Engineer: The target is a ketosteroid isomerase-like enzyme from Actinomycetota. The site combines a helical stretch with neighbouring loops and strands.

Target sequence: MSDTALATEAAVHHAHEAYLDAINSNDVARFLATVTDDIVFLPPNSEPITGKGAVGPWVAAYFEAVQTVWSKTTVELVVADGLAYEWYRYQVVDSPRDGGEPTTDKGNGVNIYRPDADGAWSVWRDIWSAAS

Starting nanobody: QVQLVESGGGLVQAGGSLRLSCAASGRTLSIQAMGWFRQAPGKEREFVAAIMNVFRIKYYADSVKGRFTISRDNAKNTVYLQMNSLKPEDTAVYYCAAILIATDLKEEEYYDYWGQGTQVTVSS

Co-folded model of the target and the binder:
Amino acid sequence: MSDTALATEAAVHHAHEAYLDAINSNDVARFLATVTDDIVFLPPNSEPITGKGAVGPWVAAYFEAVQTVWSKTTVELVVADGLAYEWYRYQVVDSPRDGGEPTTDKGNGVNIYRPDADGAWSVWRDIWSAAS
Amino acid sequence: QVQLVESGGGLVQAGGSLRLSCAASGRTLSIQAMGWFRQAPGKEREFVAAIMNVFRIKYYADSVKGRFTISRDNAKNTVYLQMNSLKPEDTAVYYCAAILIATDLKEEEYYDYWGQGTQVTVSS
């Protein structure tokens, strides 16, 4: 594996960590900084949520409702031709901000990352399905 | 287009229980959250509970917290409101509502579709 290939995989790993940290900050602006302008969310049982203009309000409602804590384990990561593919497993614990019983969910997802003009990698697509 | 049909209302004694159902049909995959509102005679319609479609995040008004439980059956496109420990103050017409773009789930102005309502009467 070439030095350039290793540097690219490291950059994608940093993008994964930045995305997860931003989600776990529960901060909409930090979250939106980790995704591309043409981000598409593909949630279960839902039409796609396309672009920061739709994703932002959706995520804002989520963070307003709960303090969310996600854990993700990368199952597979492949970088090729200016894209990165990641299969992850997740667990999420959502604690209602106005008090109430926390909930837990588990599932699998796929992130696709793209580099921007500055060479930083951001989430371009996020698709997931819940185990339950 | 989305249609919402409530059922399960009725007359019950204080301390009793009722379960409301709201069946959604049409373009149900476009719905990001569903909720329940209620309106007592002479009062403004008020938020009761809501549930987000994807994350199943549940919201409750303070007046019903601990007594009411909202839930969703995705296979049936149906949202339920289990109402326990009912009080005369819970007497109202209960409306099911759906929101296409989740934002402030407690604000009725953001809900795009509404059912016709079902009467709940709690006698002392």
């Amino acid at each position: 594996m070439s030095d350039t290939a290793l540097a690219t995989e490291a950059a994608v790993h940093h993008a994964h960590e930045a995305y997860l940290d931003a989600i776990n900050s529960n901060d909409v602006a930090r979250f939106l900084a980790t995704v591309t302008d043409d981000i598409v969310f593909l949630p279960p049982n839902s039409e796609p949520i396309t672009g920061k203009g739709a994703v932002g309000p959706w995520v804002a409602a989520y963070f307003e409702a709960v303090q969310t804590v996600w854990s993700k384990t990368t199952v597979e990561l492949v970088v090729a031709d200016g894209l990165a593919y990641e299969w992850y497993r997740y667990q999420v614990v959502d604690s209602p901000r106005d008090g109430g019983e926390p909930t837990t969910d588990k599932g699998n997802g796929v992130n696709i990352y793209r580099p921007d003009a500055d060479g930083a990698w951001s989430v371009w697509r996020d698709i997931w399905s819940a185990a339950s | 287009q989305v249609q919402l049909v409530e059922s399960g209302g009725g007359l019950v004694q204080a301390g009793g229980s009722l379960r409301l159902s709201c069946a959604a049909s049409g373009r149900t995959l476009s719905i990001q959250a569903m909720g329940w509102f209620r309106q007592a005679p002479g009062k403004e319609r008020e938020f009761v509970a809501a549930i987000m479609n994807v994350f199943r995040i549940k919201y409750y008004a303070d007046s019903v917290k601990g007594r009411f439980t909202i839930s969703r059956d995705n296979a049936k496109n149906t949202v339920y409101l289990q109402m326990n420990s009912l009080k005369p103050e819970d007497t109202a017409v209960y409306y099911c509502a759906a929101i296409l773009i989740a934002t402030d789930l407690k604000e009725e102005e953001y809900y795009d579709y509404w059912g016709q309502g079902t009467q709940v009467t709690v006698s002392s």

Analyst: Every effect on binding here is a computational judgement of a modelled interface, so neither structures nor outcomes are measured. Numbering runs sequentially along each chain, with no antibody scheme.

Engineer: The starting nanobody has no reliable pose, so Val54 in its CDR2 has no assignable contacts. Would Val54Ile make a stronger or weaker binder?

Analyst: Weaker, by prediction, and the parent sequence stays. The mutant adds one carbon and also lacks a dependable pose, so contacts cannot explain the loss.

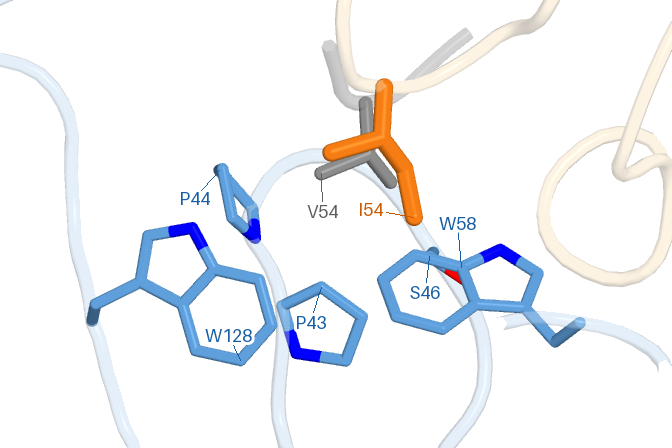
Val54Ile, with the old side chain gray, the new one orange, and target Pro43, Pro44, Trp58 and Trp128 blue. Dashes in these pictures mark polar contacts in a single prediction; the text follows the consensus of the predictions, so the two can differ.

Engineer: Could Phe55Thr, at the equally unplaced CDR2 position next door, weaken the interaction?

Analyst: Yes, it is predicted to, and is dropped. Trading a large hydrophobic ring for a small polar group may remove useful surface, though no trustworthy pose supports that inference.

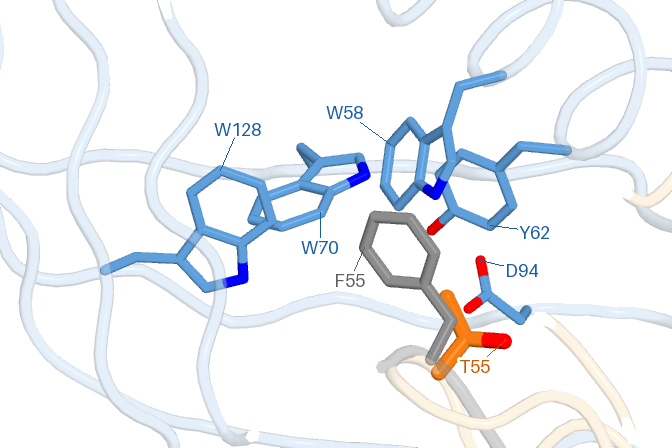
Phe55Thr with target Trp58, Tyr62, Trp70 and Trp128.

Engineer: Ser30Trp/Val54Ser changes CDR1 and CDR2 residues with no established partners. Should it bind worse than the parent sequence?

Analyst: Yes, it is expected to. Its placement remains uncertain, and neither mutation can be blamed separately.

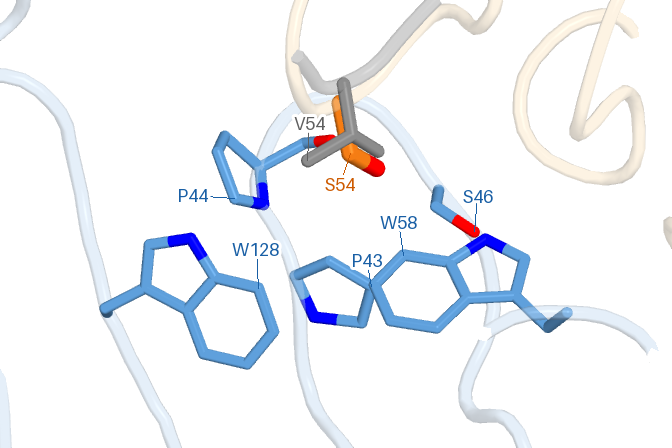
Val54Ser with target Pro43, Pro44, Trp58 and Trp128.

Engineer: In CDR3, Ile101 and Ala102 also have no defined contacts. Is binding preserved, improved or reduced following Ile101Glu/Ala102Ile?

Analyst: Greatly improved in the prediction, so this becomes the parent sequence. Binder Ile102 rests against target Trp58, while Glu101 makes no lasting contact. A larger aliphatic group plausibly covers the indole ring better than alanine, but the gain belongs to the pair.

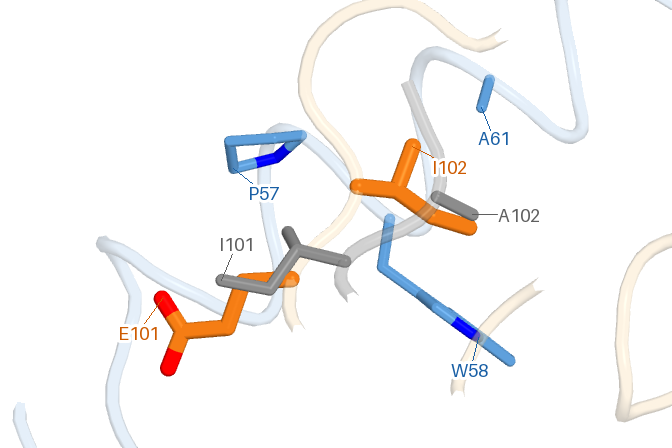
Ile101Glu/Ala102Ile with target Pro57, Trp58 and Ala61.

Engineer: Binder Glu101 has no steady partner, then. Would the nanobody bind better or worse after Glu101Thr?

Analyst: Neither; predicted binding is similar, and Glu101 stays. Threonine does not engage the target either, which suggests that a negative charge is unnecessary here.

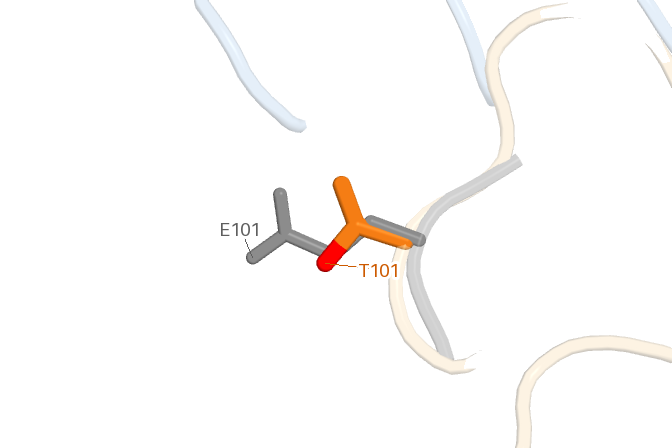
Glu101Thr, with no target residue near enough to draw.

Engineer: Binder Phe55 now lies against target Trp58, Tyr62, Trp70 and Trp128. Does Phe55Leu outperform the parent sequence?

Analyst: Yes, it is predicted to bind better and is carried forward. Leu55 keeps only Trp58 and Tyr62, and binder Met52 loses its contact with Tyr62. Leucine may fit this aromatic cluster more easily than a rigid ring, while supplying hydrophobic bulk that threonine lacks.

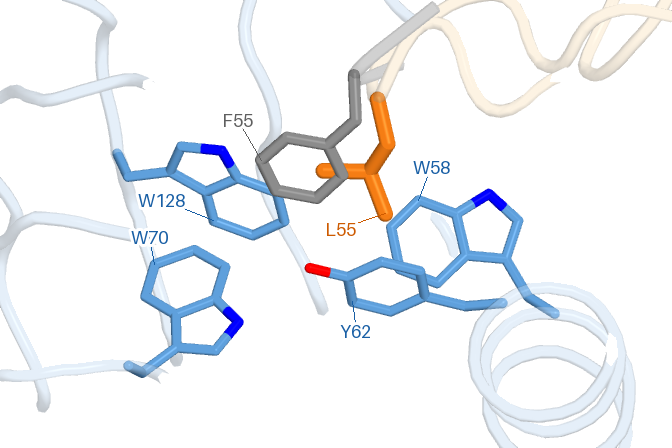
Phe55Leu with target Trp58, Tyr62, Trp70 and Trp128.

Engineer: Binder Ser30 grazes target Glu47, and Leu105 in CDR3 brushes target Ala61. Would you call Ser30Glu/Leu105Ala stronger or weaker?

Analyst: Much weaker, as modelled, with no reliable pose left. Glu30 might repel Glu47, or shortening Leu105 might remove support for CDR3; the effects cannot be separated.

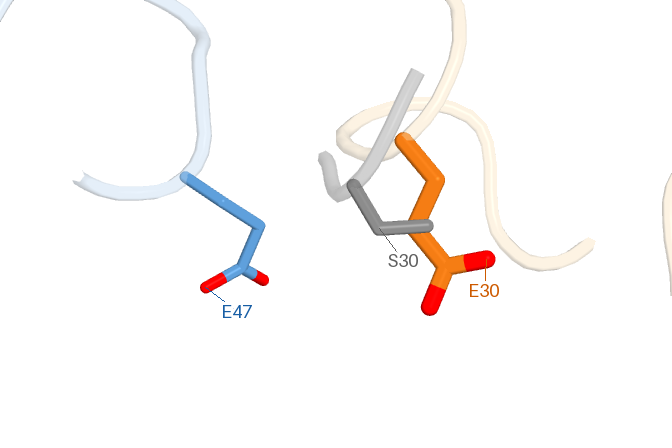
Ser30Glu with target Glu47.

Engineer: In the current parent sequence, Ile102 lightly touches target Pro57, Trp58 and Ala61. Could Ile102Phe weaken the interaction?

Analyst: Yes, the predicted loss is large, and the nanobody no longer has a convincing placement. A longer, rigid ring may not fit beside this helix, so isoleucine stays.

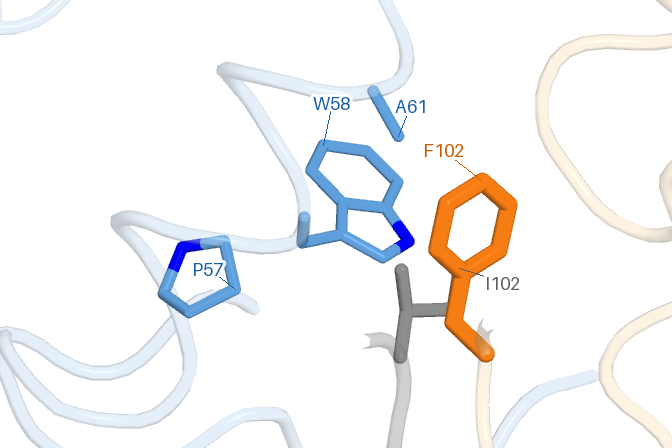
Ile102Phe with target Pro57, Trp58 and Ala61.

Engineer: Binder Ile57 in CDR2 sits against target Tyr62, Ala65 and Val66. Should Ile57His bind worse than the parent sequence?

Analyst: Yes, far worse by prediction. Yet His57 keeps those partners and adds a hydrogen bond to target Asp94, so the contacts do not explain it. Perhaps burying a polar ring on this largely nonpolar patch costs more than the bond returns.

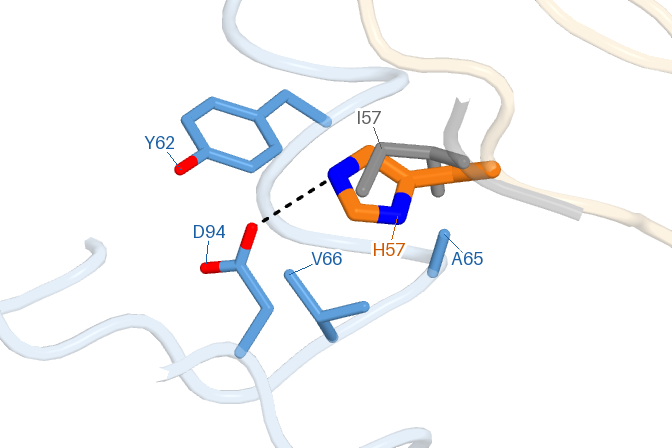
Ile57His with target Tyr62, Ala65, Val66 and Asp94.

Engineer: Thr103 in CDR3 only just reaches target Pro57. Does Thr103Tyr preserve, improve or reduce binding?

Analyst: Predicted binding is preserved, and Thr103 stays. Tyrosine lies more fully against Pro57, as aromatic rings often do with proline, but that extra contact seems to add little.

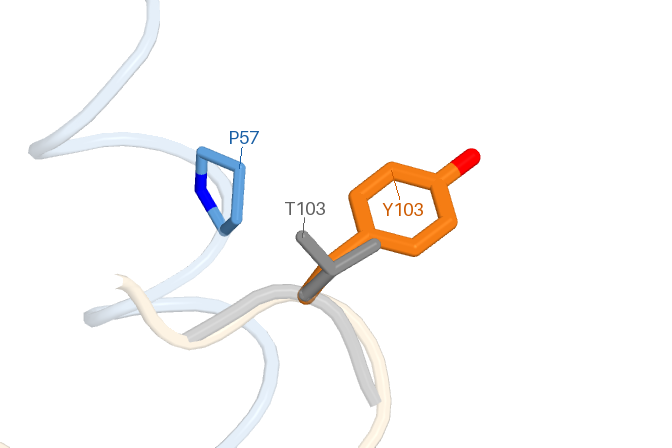
Thr103Tyr with target Pro57.

Engineer: Binder Val54 now nestles among target Pro43, Pro44 and Trp58. Would binding be better or worse after Val54Trp?

Analyst: Far worse, according to the prediction, and the pose becomes uncertain. Tryptophan probably overfills the space. Tight room would also fit the earlier loss with isoleucine.

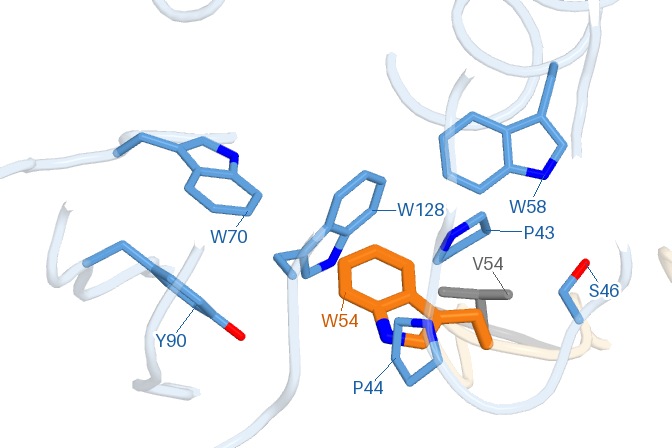
Val54Trp with target Pro43, Pro44, Trp58, Trp70 and Trp128.

Engineer: Leu29 in CDR1 contacts target Asn45 and Ser46 and shares a backbone-to-backbone hydrogen bond with Glu47, while binder Leu105 skims target Ala61. Does Leu29Ser/Leu105Tyr outperform the parent sequence?

Analyst: No, it is expected to underperform badly and has no settled pose. Serine could still make the backbone bond but may lack the packing that steadies it. Alternatively, tyrosine may crowd CDR3. Neither mutation is isolated.

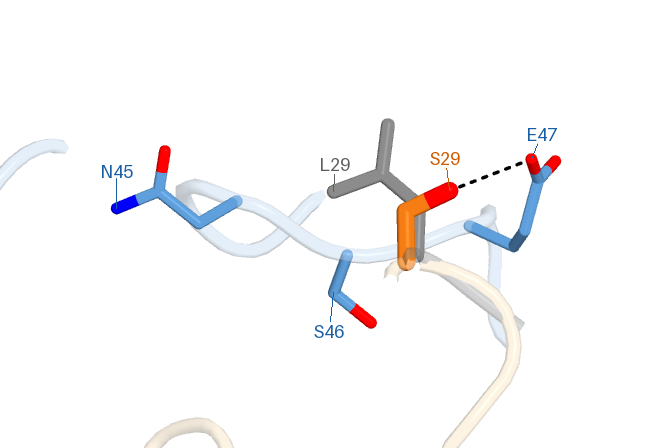
Leu29Ser with target Asn45, Ser46 and Glu47.

Engineer: Tyr59 in CDR2 touches target Ala61 and Ala65 and hydrogen-bonds to the backbone of Ala61, the residue binder Leu105 grazes. Would Tyr59Trp/Leu105Val be stronger or weaker?

Analyst: Neither; computed binding is comparable, so the parent sequence stays. Trp59 covers both alanines and hydrogen-bonds to target Glu64 instead, while Val105 makes no persistent contact. Binder Arg56 also gains a salt bridge with target Asp105. Either both mutations are tolerated or their effects cancel.

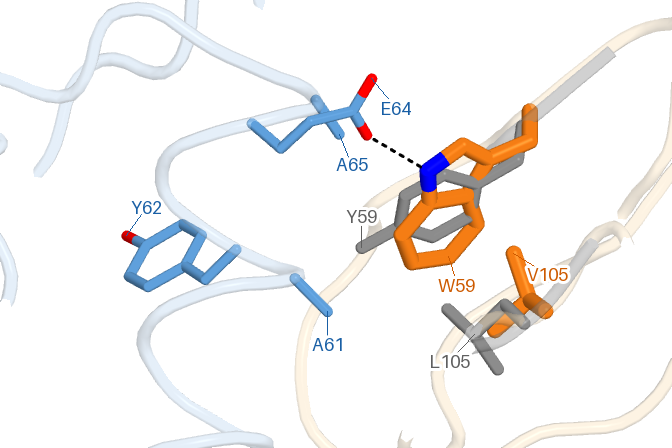
Tyr59Trp/Leu105Val with target Ala61, Tyr62, Glu64 and Ala65.

Engineer: Met52 in CDR2 leans on target Trp58 and Ala61. Could Met52Pro weaken the interaction?

Analyst: Yes, severely in the prediction, leaving no credible pose. Proline lacks methionine's reach and backbone amide hydrogen, so it may both remove packing and distort the start of CDR2.

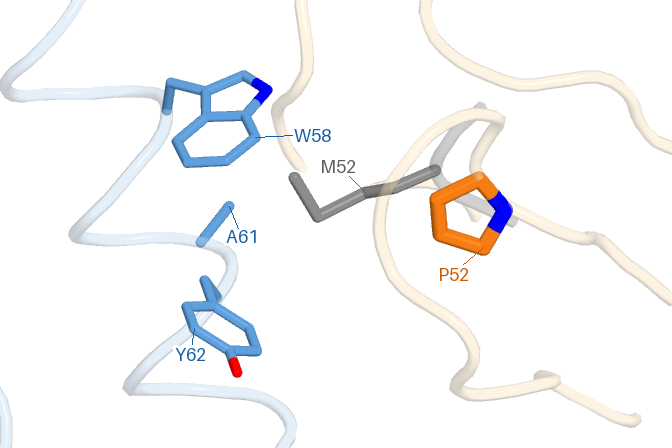
Met52Pro with target Trp58, Ala61 and Tyr62.

Engineer: Binder Ile57 still contacts target Tyr62, Ala65 and Val66. Should the Ile57Pro mutant bind worse than the parent sequence?

Analyst: No, it is predicted to bind far better and is kept. The new proline touches only Tyr62, but other contacts shift. Binder Met52 regains target Tyr62, binder Leu55 reaches target Trp70, and binder Lys106 forms a salt bridge with target Glu64. Binder Gln32 and Leu55 both lose target Trp58. A compact, nonpolar proline may hold CDR2 in a favorable shape that isoleucine and histidine do not enforce.

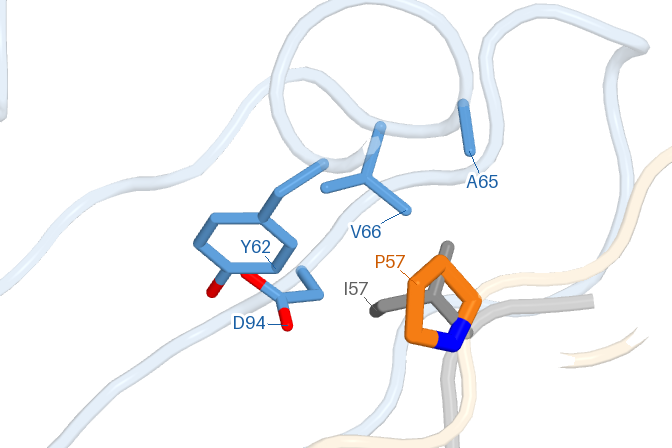
Ile57Pro with target Tyr62, Ala65, Val66 and Asp94.

Engineer: Which design is best overall?

Analyst: Phe55Leu/Ile57Pro/Ile101Glu/Ala102Ile, which has a confidently modelled interface and is predicted to bind far better than the start.

Final sequence: QVQLVESGGGLVQAGGSLRLSCAASGRTLSIQAMGWFRQAPGKEREFVAAIMNVLRPKYYADSVKGRFTISRDNAKNTVYLQMNSLKPEDTAVYYCAAILEITDLKEEEYYDYWGQGTQVTVSS

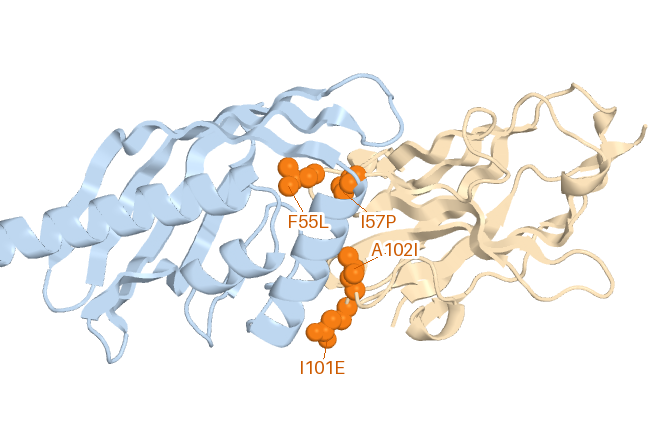
The whole final complex, with the target pale blue, the binder pale orange and side chains that differ from the start as orange spheres.

Engineer: What does this target want from a binder?

Analyst: The predictions favor a CDR2 that presents modestly sized nonpolar side chains to the target's aromatic cluster. Binder Met52 covers Trp58, Ala61 and Tyr62; Val54 fits against Pro43, Trp58 and Trp128; Leu55 meets Tyr62 and Trp70; and binder Pro57 rests on Tyr62. An aromatic hydrogen-bond donor suits binder position 59, over target Ala61 and Ala65.

Polar contacts surround that core. Binder Arg27 and Lys106 pair with target Glu47 and Glu64, respectively, and binder Asn53 hydrogen-bonds to the backbone of target Asn45. Binder Leu29 lies against Asn45 and bonds backbone to backbone with Glu47. None of these binder residues is mutated alone, so their individual worth is uncertain. In CDR3, isoleucine is favored over phenylalanine at 102, although it is not among the main final contacts, while 101 and 103 appear more tolerant.

The predictions disfavor enlarging binder Val54, threonine at 55, histidine at 57 and proline at 52, along with the pairs Ser30Glu/Leu105Ala and Leu29Ser/Leu105Tyr. Fit and loop shape appear to matter more here than simply adding contacts.